The binder covers a surface of helices, strands and connecting loops on a DUF1801 domain-containing protein from Micrococcales. It is a nanobody, with three binding loops called CDR1, CDR2 and CDR3. All structures and binding effects here are model predictions, and experiments might show something different.

Target sequence: MTAADTPAAATPGTVDEYVAGFPDDVRPVLEQVRDALRRALPGAEEKIRYGMPALMFADRYGIHFAGWKKHVGLYPVGELEPDLEVEVAPHRAKKDTLQFFYRDDVPYELIERVARSLAQRHTG

Starting nanobody: QVQLQESGGGLVQPGGSLRLSCAASGSIEDFNSMGWYRQPPGKQREWVATIYFFGGTNYADSVKGRFAISRDNAKNTVYLQMNDLKPEDTAVYYCNAGRDFEESWGQGTQVTVSS

Co-folded model of the target and the binder:
């Protein structure tokens, strides 16, 4: 959803507007995270929830991402299947939070697989 | 559980200025974003402005150049400076904050722009 679509009542600014507000060296990382989520969730509605971008699936569920000073966060990421959990373990932080630091190579393919796994768990 | 309290609303003439405040019960450095929304009489609530933890700001087209959002982390407060006010700015203004997986709203403060 974009600003040109004049969003419905109580709808915050668009995900495009959110990402555009970041510094030039961070903005591409956020766009690539967004693209990874789009690949995992084709056709998902994008909107701002809890002050951050979300891609919505399974009616009321969404996966959210946010840019921070040194990392991008992904929320909520509950328990995953064992093999995927091993891969995400280095990125686990607070409860149900993954953190991907800008100084590292952000693993967009892993992010895509996490999002796809979460979506499948909610469509059953 | 963070509580947000708006203040600074009131009656003002067209062309006038007001400064809204939104005081948070906890540290605003923990929020990814804070912002302002407004609900004009008989209309749906609409986004006005947002400030992100890194200091970046975005505004609705209808208020760009007239409104400025800012924050004071030491006071856990976000401000909306509203200049060159117009009758169409009349609304209840709500403060909003988001972090992690939670969203908080204030109770609102009335702004009325009338000649």

Numbering runs sequentially along each chain rather than following an antibody scheme. Mutations are always in the binder, and each variant is built on and compared with the current lead, the best design so far.

## Positions 56 and 101

What happens to complex formation with methionine in place of Gly56 (CDR2) and valine in place of Phe101 (CDR3)? The starting design has no reliable pose from which to read contacts.

Complex formation is predicted to be favoured, and this variant becomes the current lead. Met56 rests on target Glu17, while Val101 nestles among target Tyr50, His64, Tyr75 and Pro76. A compact nonpolar group plausibly suits those rings, though either mutation could be responsible.

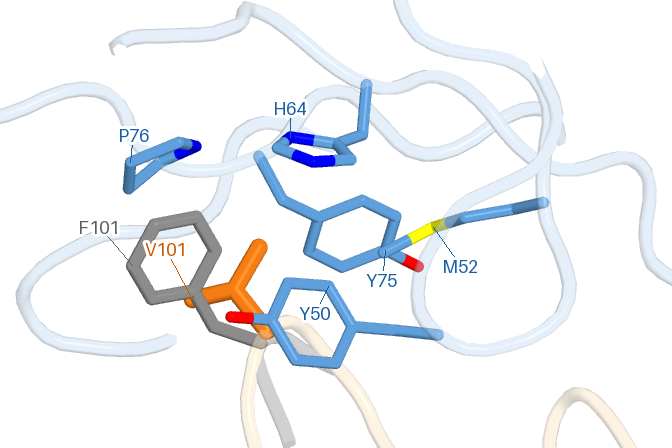
Valine in place of Phe101 near target Tyr50, His64, Tyr75 and Pro76, with the old side chain gray, the new one orange and target residues blue. Each close-up shows one of several predicted models, with close polar atoms joined by dashes; the text counts only contacts that most of the models share.

## Position 33

Should lysine in place of Ser33 be a priority? This CDR1 serine just grazes target Tyr50 and Gly51.

No, predicted binding falls sharply, and no dependable pose remains. There may be too little room beside this target loop for a long, charged side chain.

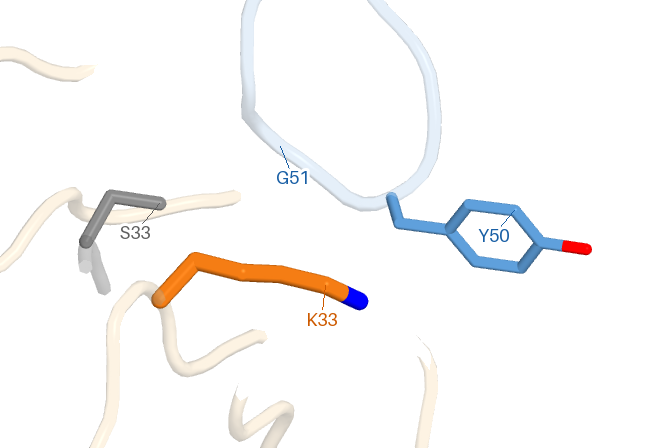
Lysine in place of Ser33, beside target Tyr50 and Gly51.

## Position 32

Is glutamine in place of Asn32 cause for worry? This CDR1 asparagine hydrogen-bonds to the backbone of target Tyr50 and lies against Gly51 and Trp68.

No, it seems to leave predicted binding alone, and the lead stays. Gln32 keeps only the Trp68 contact, while binder Phe54 shifts from target Trp68 and Lys69 toward Gly21. The hydrogen bond appears dispensable in this setting.

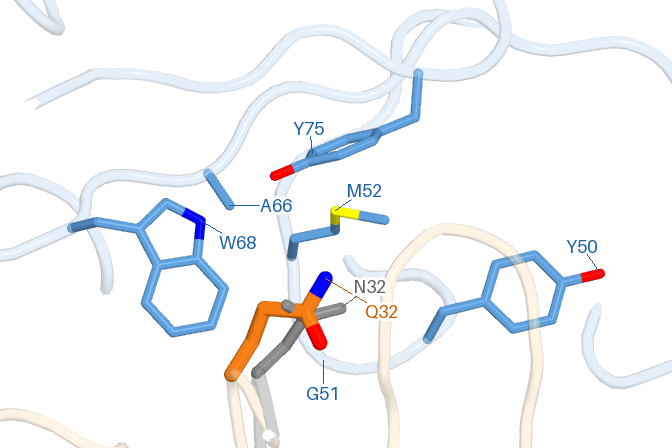
Glutamine in place of Asn32, near target Tyr50, Gly51 and Trp68.

## Position 96

Would proline in place of Asn96 hurt? This asparagine, at the base of CDR3, has no lasting contact with the target.

Yes, it is predicted to hurt. Pro96 makes no lasting contact either, but the binder sits differently. Proline restricts the backbone and cannot donate a backbone hydrogen bond, so it may reshape the loop.

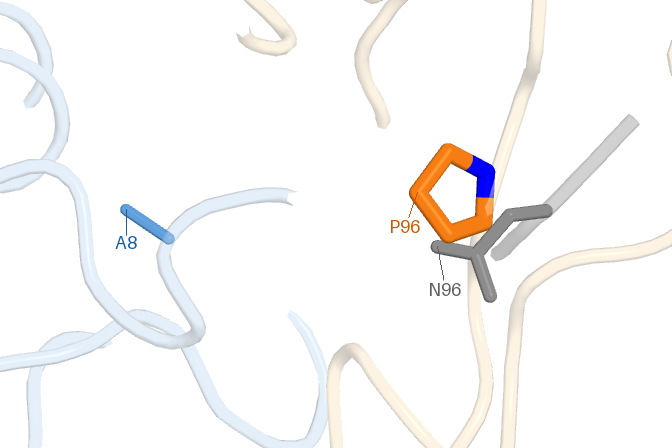
Proline in place of Asn96, with target Ala8.

## Positions 54 and 103

How does the complex respond to lysine in place of Phe54 and asparagine in place of Glu103? Phe54, in CDR2, lies against target Phe22, Pro23, Trp68 and Lys69, and Glu103, in CDR3, against Tyr50.

Complex formation is predicted to be strongly disfavoured, with no convincing pose. Losing a ring and putting a positive charge near target Lys69 could both be costly, but Asn103 may share the blame.

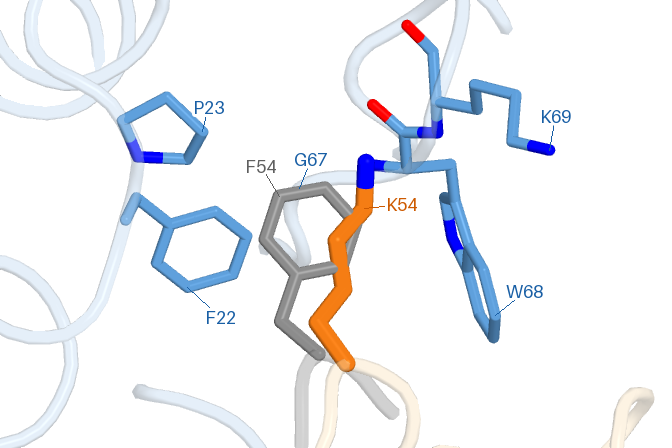
Lysine in place of Phe54, overlaid on the lead's pose near target Phe22, Pro23, Trp68 and Lys69.

## Position 101

Is glutamate in place of Val101 worth prioritizing? The valine sits among target Tyr50, His64, Tyr75 and Pro76.

No, predicted binding drops steeply and the pose becomes uncertain. A carboxylate here would probably have to shed water without adequate compensation, which suggests that this pocket prefers a nonpolar occupant.

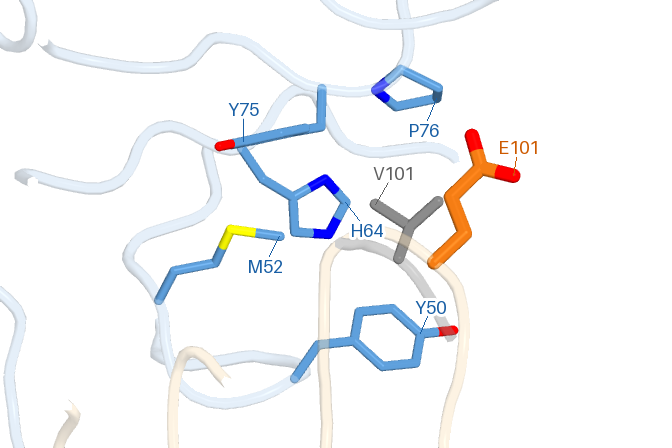
Glutamate in place of Val101, overlaid on the lead's pose among target Tyr50, His64, Tyr75 and Pro76.

## Positions 32 and 33

Should we worry about aspartate in place of Asn32 and asparagine in place of Ser33? Both residues meet target Tyr50 and Gly51, the serine only lightly, and Asn32 also touches Trp68.

Yes, binding is predicted to worsen greatly, leaving no trustworthy pose. Aspartate may bring an unwelcome charge against the target backbone, or the larger Asn33 may crowd it.

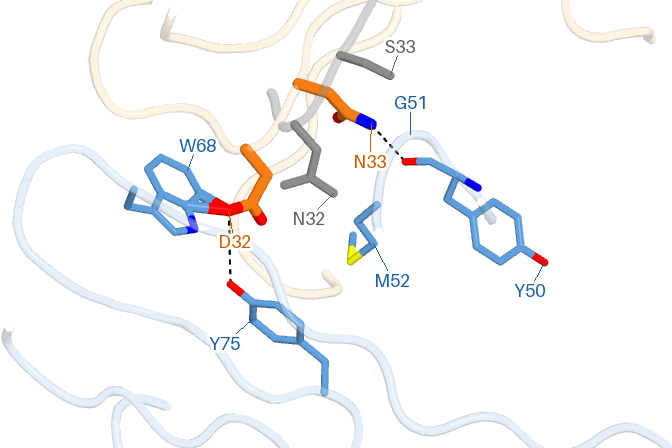
Aspartate in place of Asn32 and asparagine in place of Ser33, near target Tyr50, Gly51 and Trp68.

## Positions 29, 31, 33 and 100

Would it hurt to combine aspartate in place of Glu29, tyrosine in place of Phe31, lysine in place of Ser33 and leucine in place of Asp100? The first two CDR1 residues brush target Trp68, and Ser33 brushes Tyr50 and Gly51. Asp100, in CDR3, contacts target Tyr75 and forms a salt bridge with Lys94.

Yes, it is predicted to hurt badly, and no clear pose emerges. Lys33 does this alone, so we learn little about the other mutations, although leucine cannot keep the salt bridge.

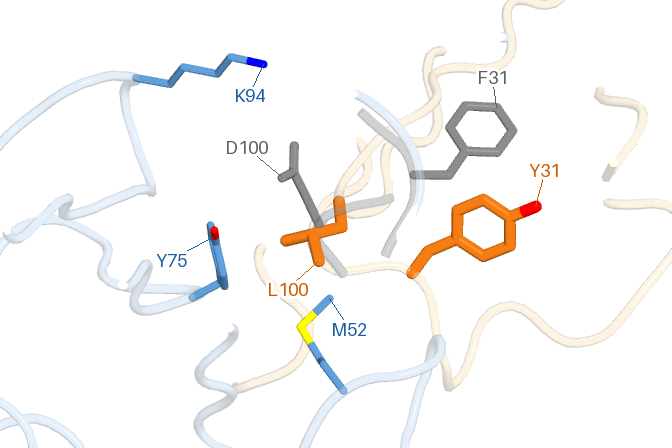
Leucine in place of Asp100 and tyrosine in place of Phe31, with target Met52, Tyr75 and Lys94.

## Positions 32, 53, 54 and 98

What follows from aspartate in place of Asn32, glycine in place of Phe53, leucine in place of Phe54 and asparagine in place of Gly98? The first three all touch target Trp68, with Asn32 also bonding to the Tyr50 backbone and Phe54 reaching Phe22, Pro23 and Lys69. Gly98, in CDR3, skims target Tyr50.

Complex formation is predicted to suffer heavily, with no settled pose. Removing two CDR2 rings may strip away too much packing, though Asp32 also appears in an earlier variant that loses its pose.

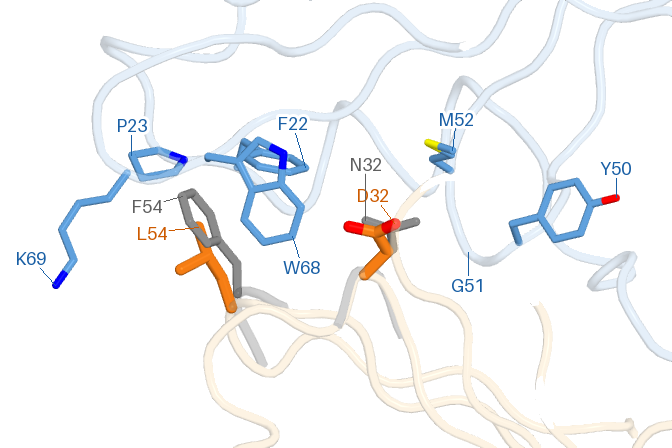
Leucine in place of Phe54 and aspartate in place of Asn32, overlaid on the lead's pose near target Phe22, Tyr50 and Trp68.

## Position 53

Does asparagine in place of Phe53 deserve priority? This CDR2 ring rests against target Trp68.

Yes, predicted binding rises greatly, and this variant becomes the current lead. Asn53 keeps the Trp68 contact and adds a hydrogen bond to the backbone of target Gly67. Elsewhere, binder Asp30 gains a salt bridge with target Lys94, and binder Asp100 eases off Tyr75. The small amide probably succeeds by satisfying a backbone group that phenylalanine cannot.

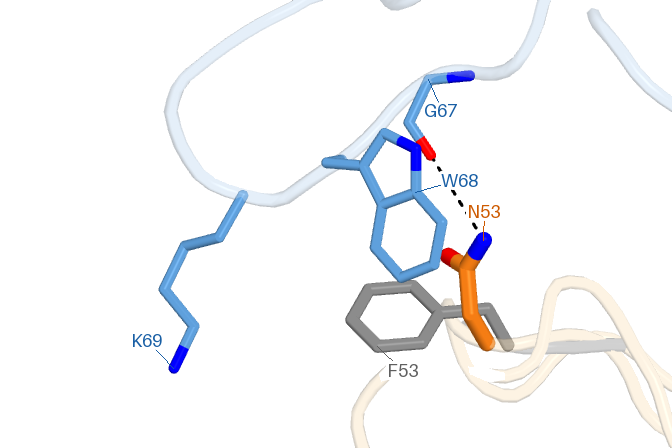
Asparagine in place of Phe53, near target Gly67, Trp68 and Lys69.

## Position 100

Might glutamate in place of Asp100 spoil binding? In the current lead, the aspartate only grazes target Tyr50, Met52, Tyr75, Lys94 and Thr97.

Yes, binding is predicted to worsen. Glu100 meets target Tyr75, forms a salt bridge with Lys94 and hydrogen-bonds to Thr97. However, binder Asp30 loses its own bridge to Lys94, and binder Asn32 leaves target Gly51. The local gains may come at the expense of CDR1.

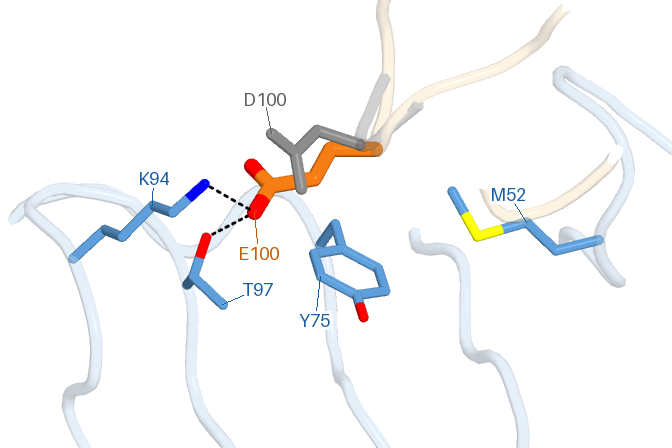
Glutamate in place of Asp100, near target Tyr75, Lys94 and Thr97.

## Positions 98 and 103

Would aspartate in place of Gly98 and leucine in place of Glu103 weaken the complex? Gly98 skims target Tyr50, while Glu103 lies against Ala8 and Tyr50.

Yes, they are predicted to weaken it severely, and the pose is no longer reliable. CDR3 may need glycine's small size or flexibility, but the two effects cannot be separated.

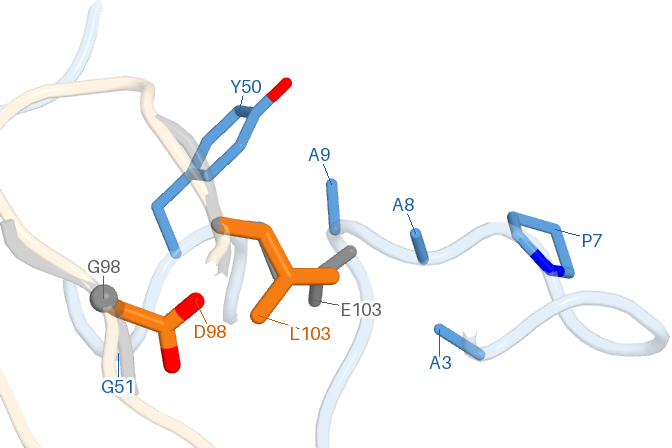
Leucine in place of Glu103 and aspartate in place of Gly98, near target Ala8, Tyr50 and Gly51.

## Position 103

What does serine in place of Glu103 do to complex formation? The glutamate touches target Ala8 and Tyr50.

Complex formation is predicted to be disfavoured. Ser103 still reaches Tyr50 but loses Ala8. So short a side chain may offer too little surface for packing.

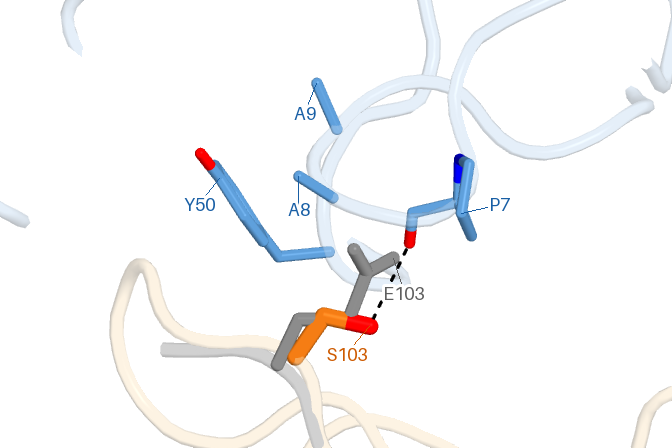
Serine in place of Glu103, near target Ala8 and Tyr50.

## Positions 54, 58, 99 and 103

Should we prioritize histidine in place of Phe54, lysine in place of Asn58, isoleucine in place of Arg99 and isoleucine in place of Glu103 together? In CDR2, Phe54 now lies on target Tyr18, Gly21 and Phe22, and Asn58 hydrogen-bonds to Glu17. In CDR3, Arg99 has no lasting contact, and Glu103 touches target Ala8 and Tyr50.

Yes, predicted binding rises, and this variant becomes the current lead. His54 keeps the ring's packing and hydrogen-bonds to the backbone of target Tyr18. Lys58 forms a salt bridge with target Glu17 and touches Gly13. Ile103 lies on target Tyr50, while Ile99 finds no steady partner.

Binder Tyr52 also gains contact with target Thr11 and a hydrogen bond to the Pro12 backbone, and binder Met56 settles on Glu17, although binder Asp30 loses its salt bridge. A closer CDR2 fit is a plausible explanation, but no single mutation can take the credit.

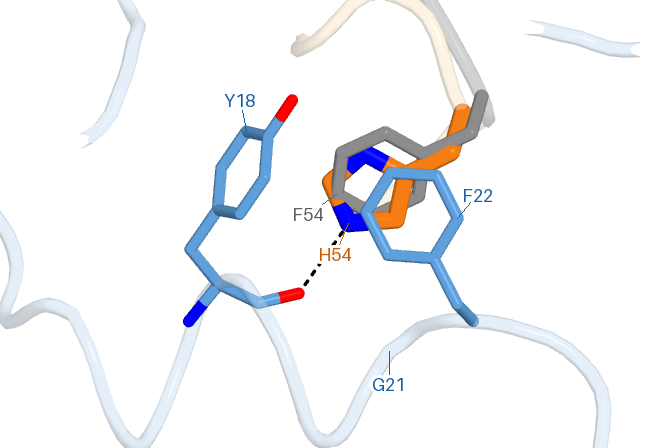
Histidine in place of Phe54, near target Tyr18, Gly21 and Phe22.

## Positions 33, 52, 99 and 100

Is there reason to fear arginine in place of Ser33, isoleucine in place of Tyr52, arginine in place of Ile99 and asparagine in place of Asp100? Ser33 grazes target Tyr50 and Gly51, and Ile99 has no steady partner. Tyr52, in CDR2, meets target Thr11, Tyr18 and Gly51 and bonds to the Pro12 backbone. Asp100 pairs with target Lys94.

Yes, binding is predicted to worsen drastically, with no credible pose. Arg33 resembles the poorly tolerated lysine, and removing the tyrosine and the acidic charge could add to the damage.

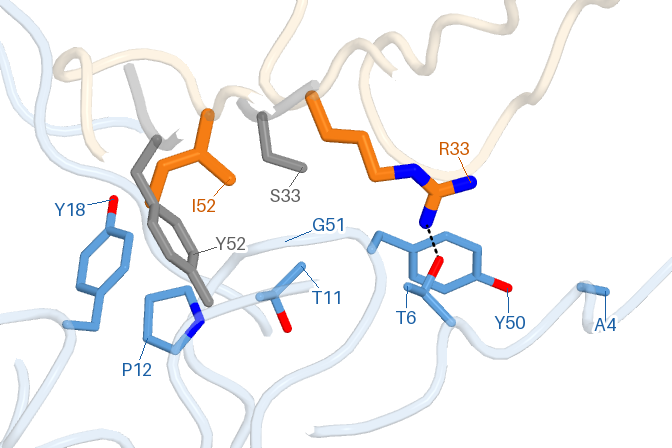
Isoleucine in place of Tyr52 and arginine in place of Ser33, near target Thr11, Pro12, Tyr18 and Gly51.

## Position 100 in a new setting

Would glutamate in place of Asp100 hurt this lead? Here the aspartate forms a salt bridge with target Lys94.

No, it is predicted to have no real effect, and the lead keeps Asp100. Glu100 trades the bridge for contact with target Tyr75 and a hydrogen bond to Thr97. This time binder Asp30 has no bridge to lose, which may explain why the same mutation costs less.

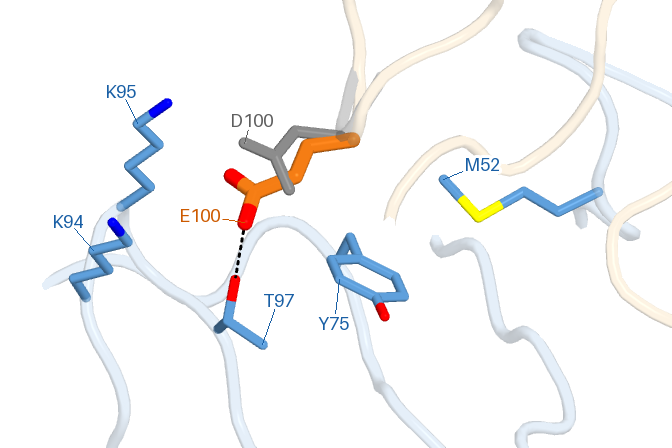
Glutamate in place of Asp100, with target Tyr75, Lys94 and Thr97.

## Positions 54 and 99

How does the complex fare with phenylalanine in place of His54 and tryptophan in place of Ile99? His54 bonds to the backbone of target Tyr18 and lies on Tyr18, Gly21 and Phe22, while Ile99 has no lasting contact.

Complex formation is predicted to be less favourable. Phe54 retains only target Phe22, and Trp99 merely brushes Tyr50. Binder Trp105 gains a hydrogen bond to target Thr6, but binder Tyr52, Met56 and Lys58 lose their packing on target Thr11, Glu17 and Gly13, respectively. Histidine may help seat CDR2, or the bulky tryptophan may shift the binder.

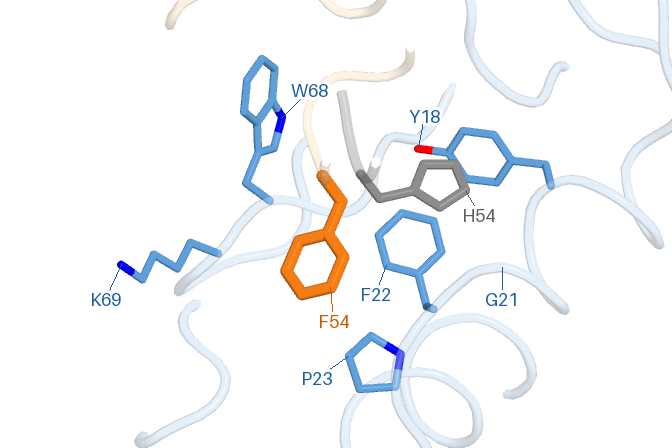
Phenylalanine in place of His54, near target Tyr18, Gly21 and Phe22.

## Positions 32, 50, 52 and 102

Should priority go to threonine in place of Asn32, glutamine in place of Thr50, aspartate in place of Tyr52 and tryptophan in place of Glu102? Asn32 bonds to the backbone of target Tyr50 and touches Gly51 and Met52. In CDR2, Thr50 grazes target Thr11 and Pro12, while Tyr52 engages both, plus Tyr18 and Gly51. Glu102, in CDR3, skims target Tyr50.

No, predicted binding falls sharply, and no firm pose survives. Exchanging the well-connected tyrosine for a short acid is a likely contributor, though it is not tested alone.

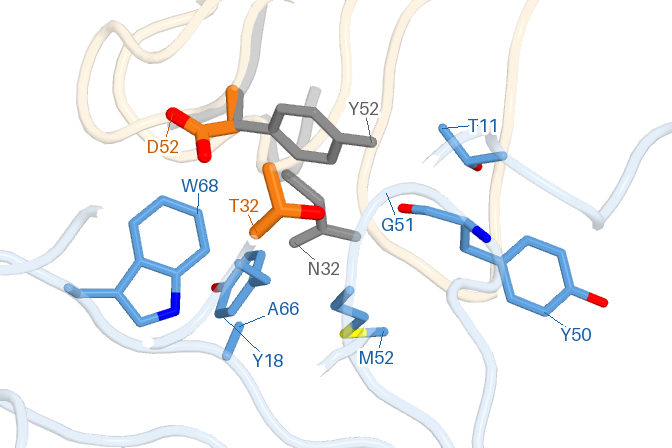
Threonine in place of Asn32 and aspartate in place of Tyr52, overlaid on the lead's pose near target Thr11, Tyr18, Tyr50 and Gly51.

## What the target favours

The best design overall carries Asn53, His54, Met56, Lys58, Ile99, Val101 and Ile103. It is predicted to bind far better than the start, with a confidently modelled interface.

Final nanobody: QVQLQESGGGLVQPGGSLRLSCAASGSIEDFNSMGWYRQPPGKQREWVATIYNHGMTKYADSVKGRFAISRDNAKNTVYLQMNDLKPEDTAVYYCNAGIDVEISWGQGTQVTVSS

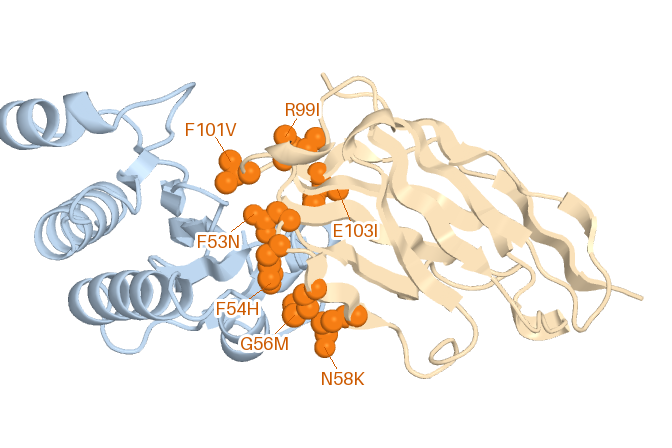
The whole final complex, with the target pale blue, the binder pale orange and side chains that differ from the start as orange spheres.

The predictions favour a CDR2 that combines packing with hydrogen bonds to the target backbone: binder Tyr52 to target Pro12, Asn53 to Gly67, and His54 to Tyr18. The small amide at position 53 has the clearest support, since it is tested alone. Binder Met56 and the positive Lys58 suit target Glu17, while framework Trp47 rests on target Pro12.

In CDR3, they favour a compact nonpolar residue at 101 among target Tyr50, His64, Tyr75 and Pro76, an acid at 100 near target Lys94, and something more substantial than serine at 103 against target Tyr50. In CDR1, they favour a neutral amide at 32 and a small residue at 33.

They argue against glutamate at 101, lysine at 33 and proline at 96. Aspartate at 32 and replacements for binder Tyr52 or Gly98 also look risky, though those warnings come only from variants with several mutations.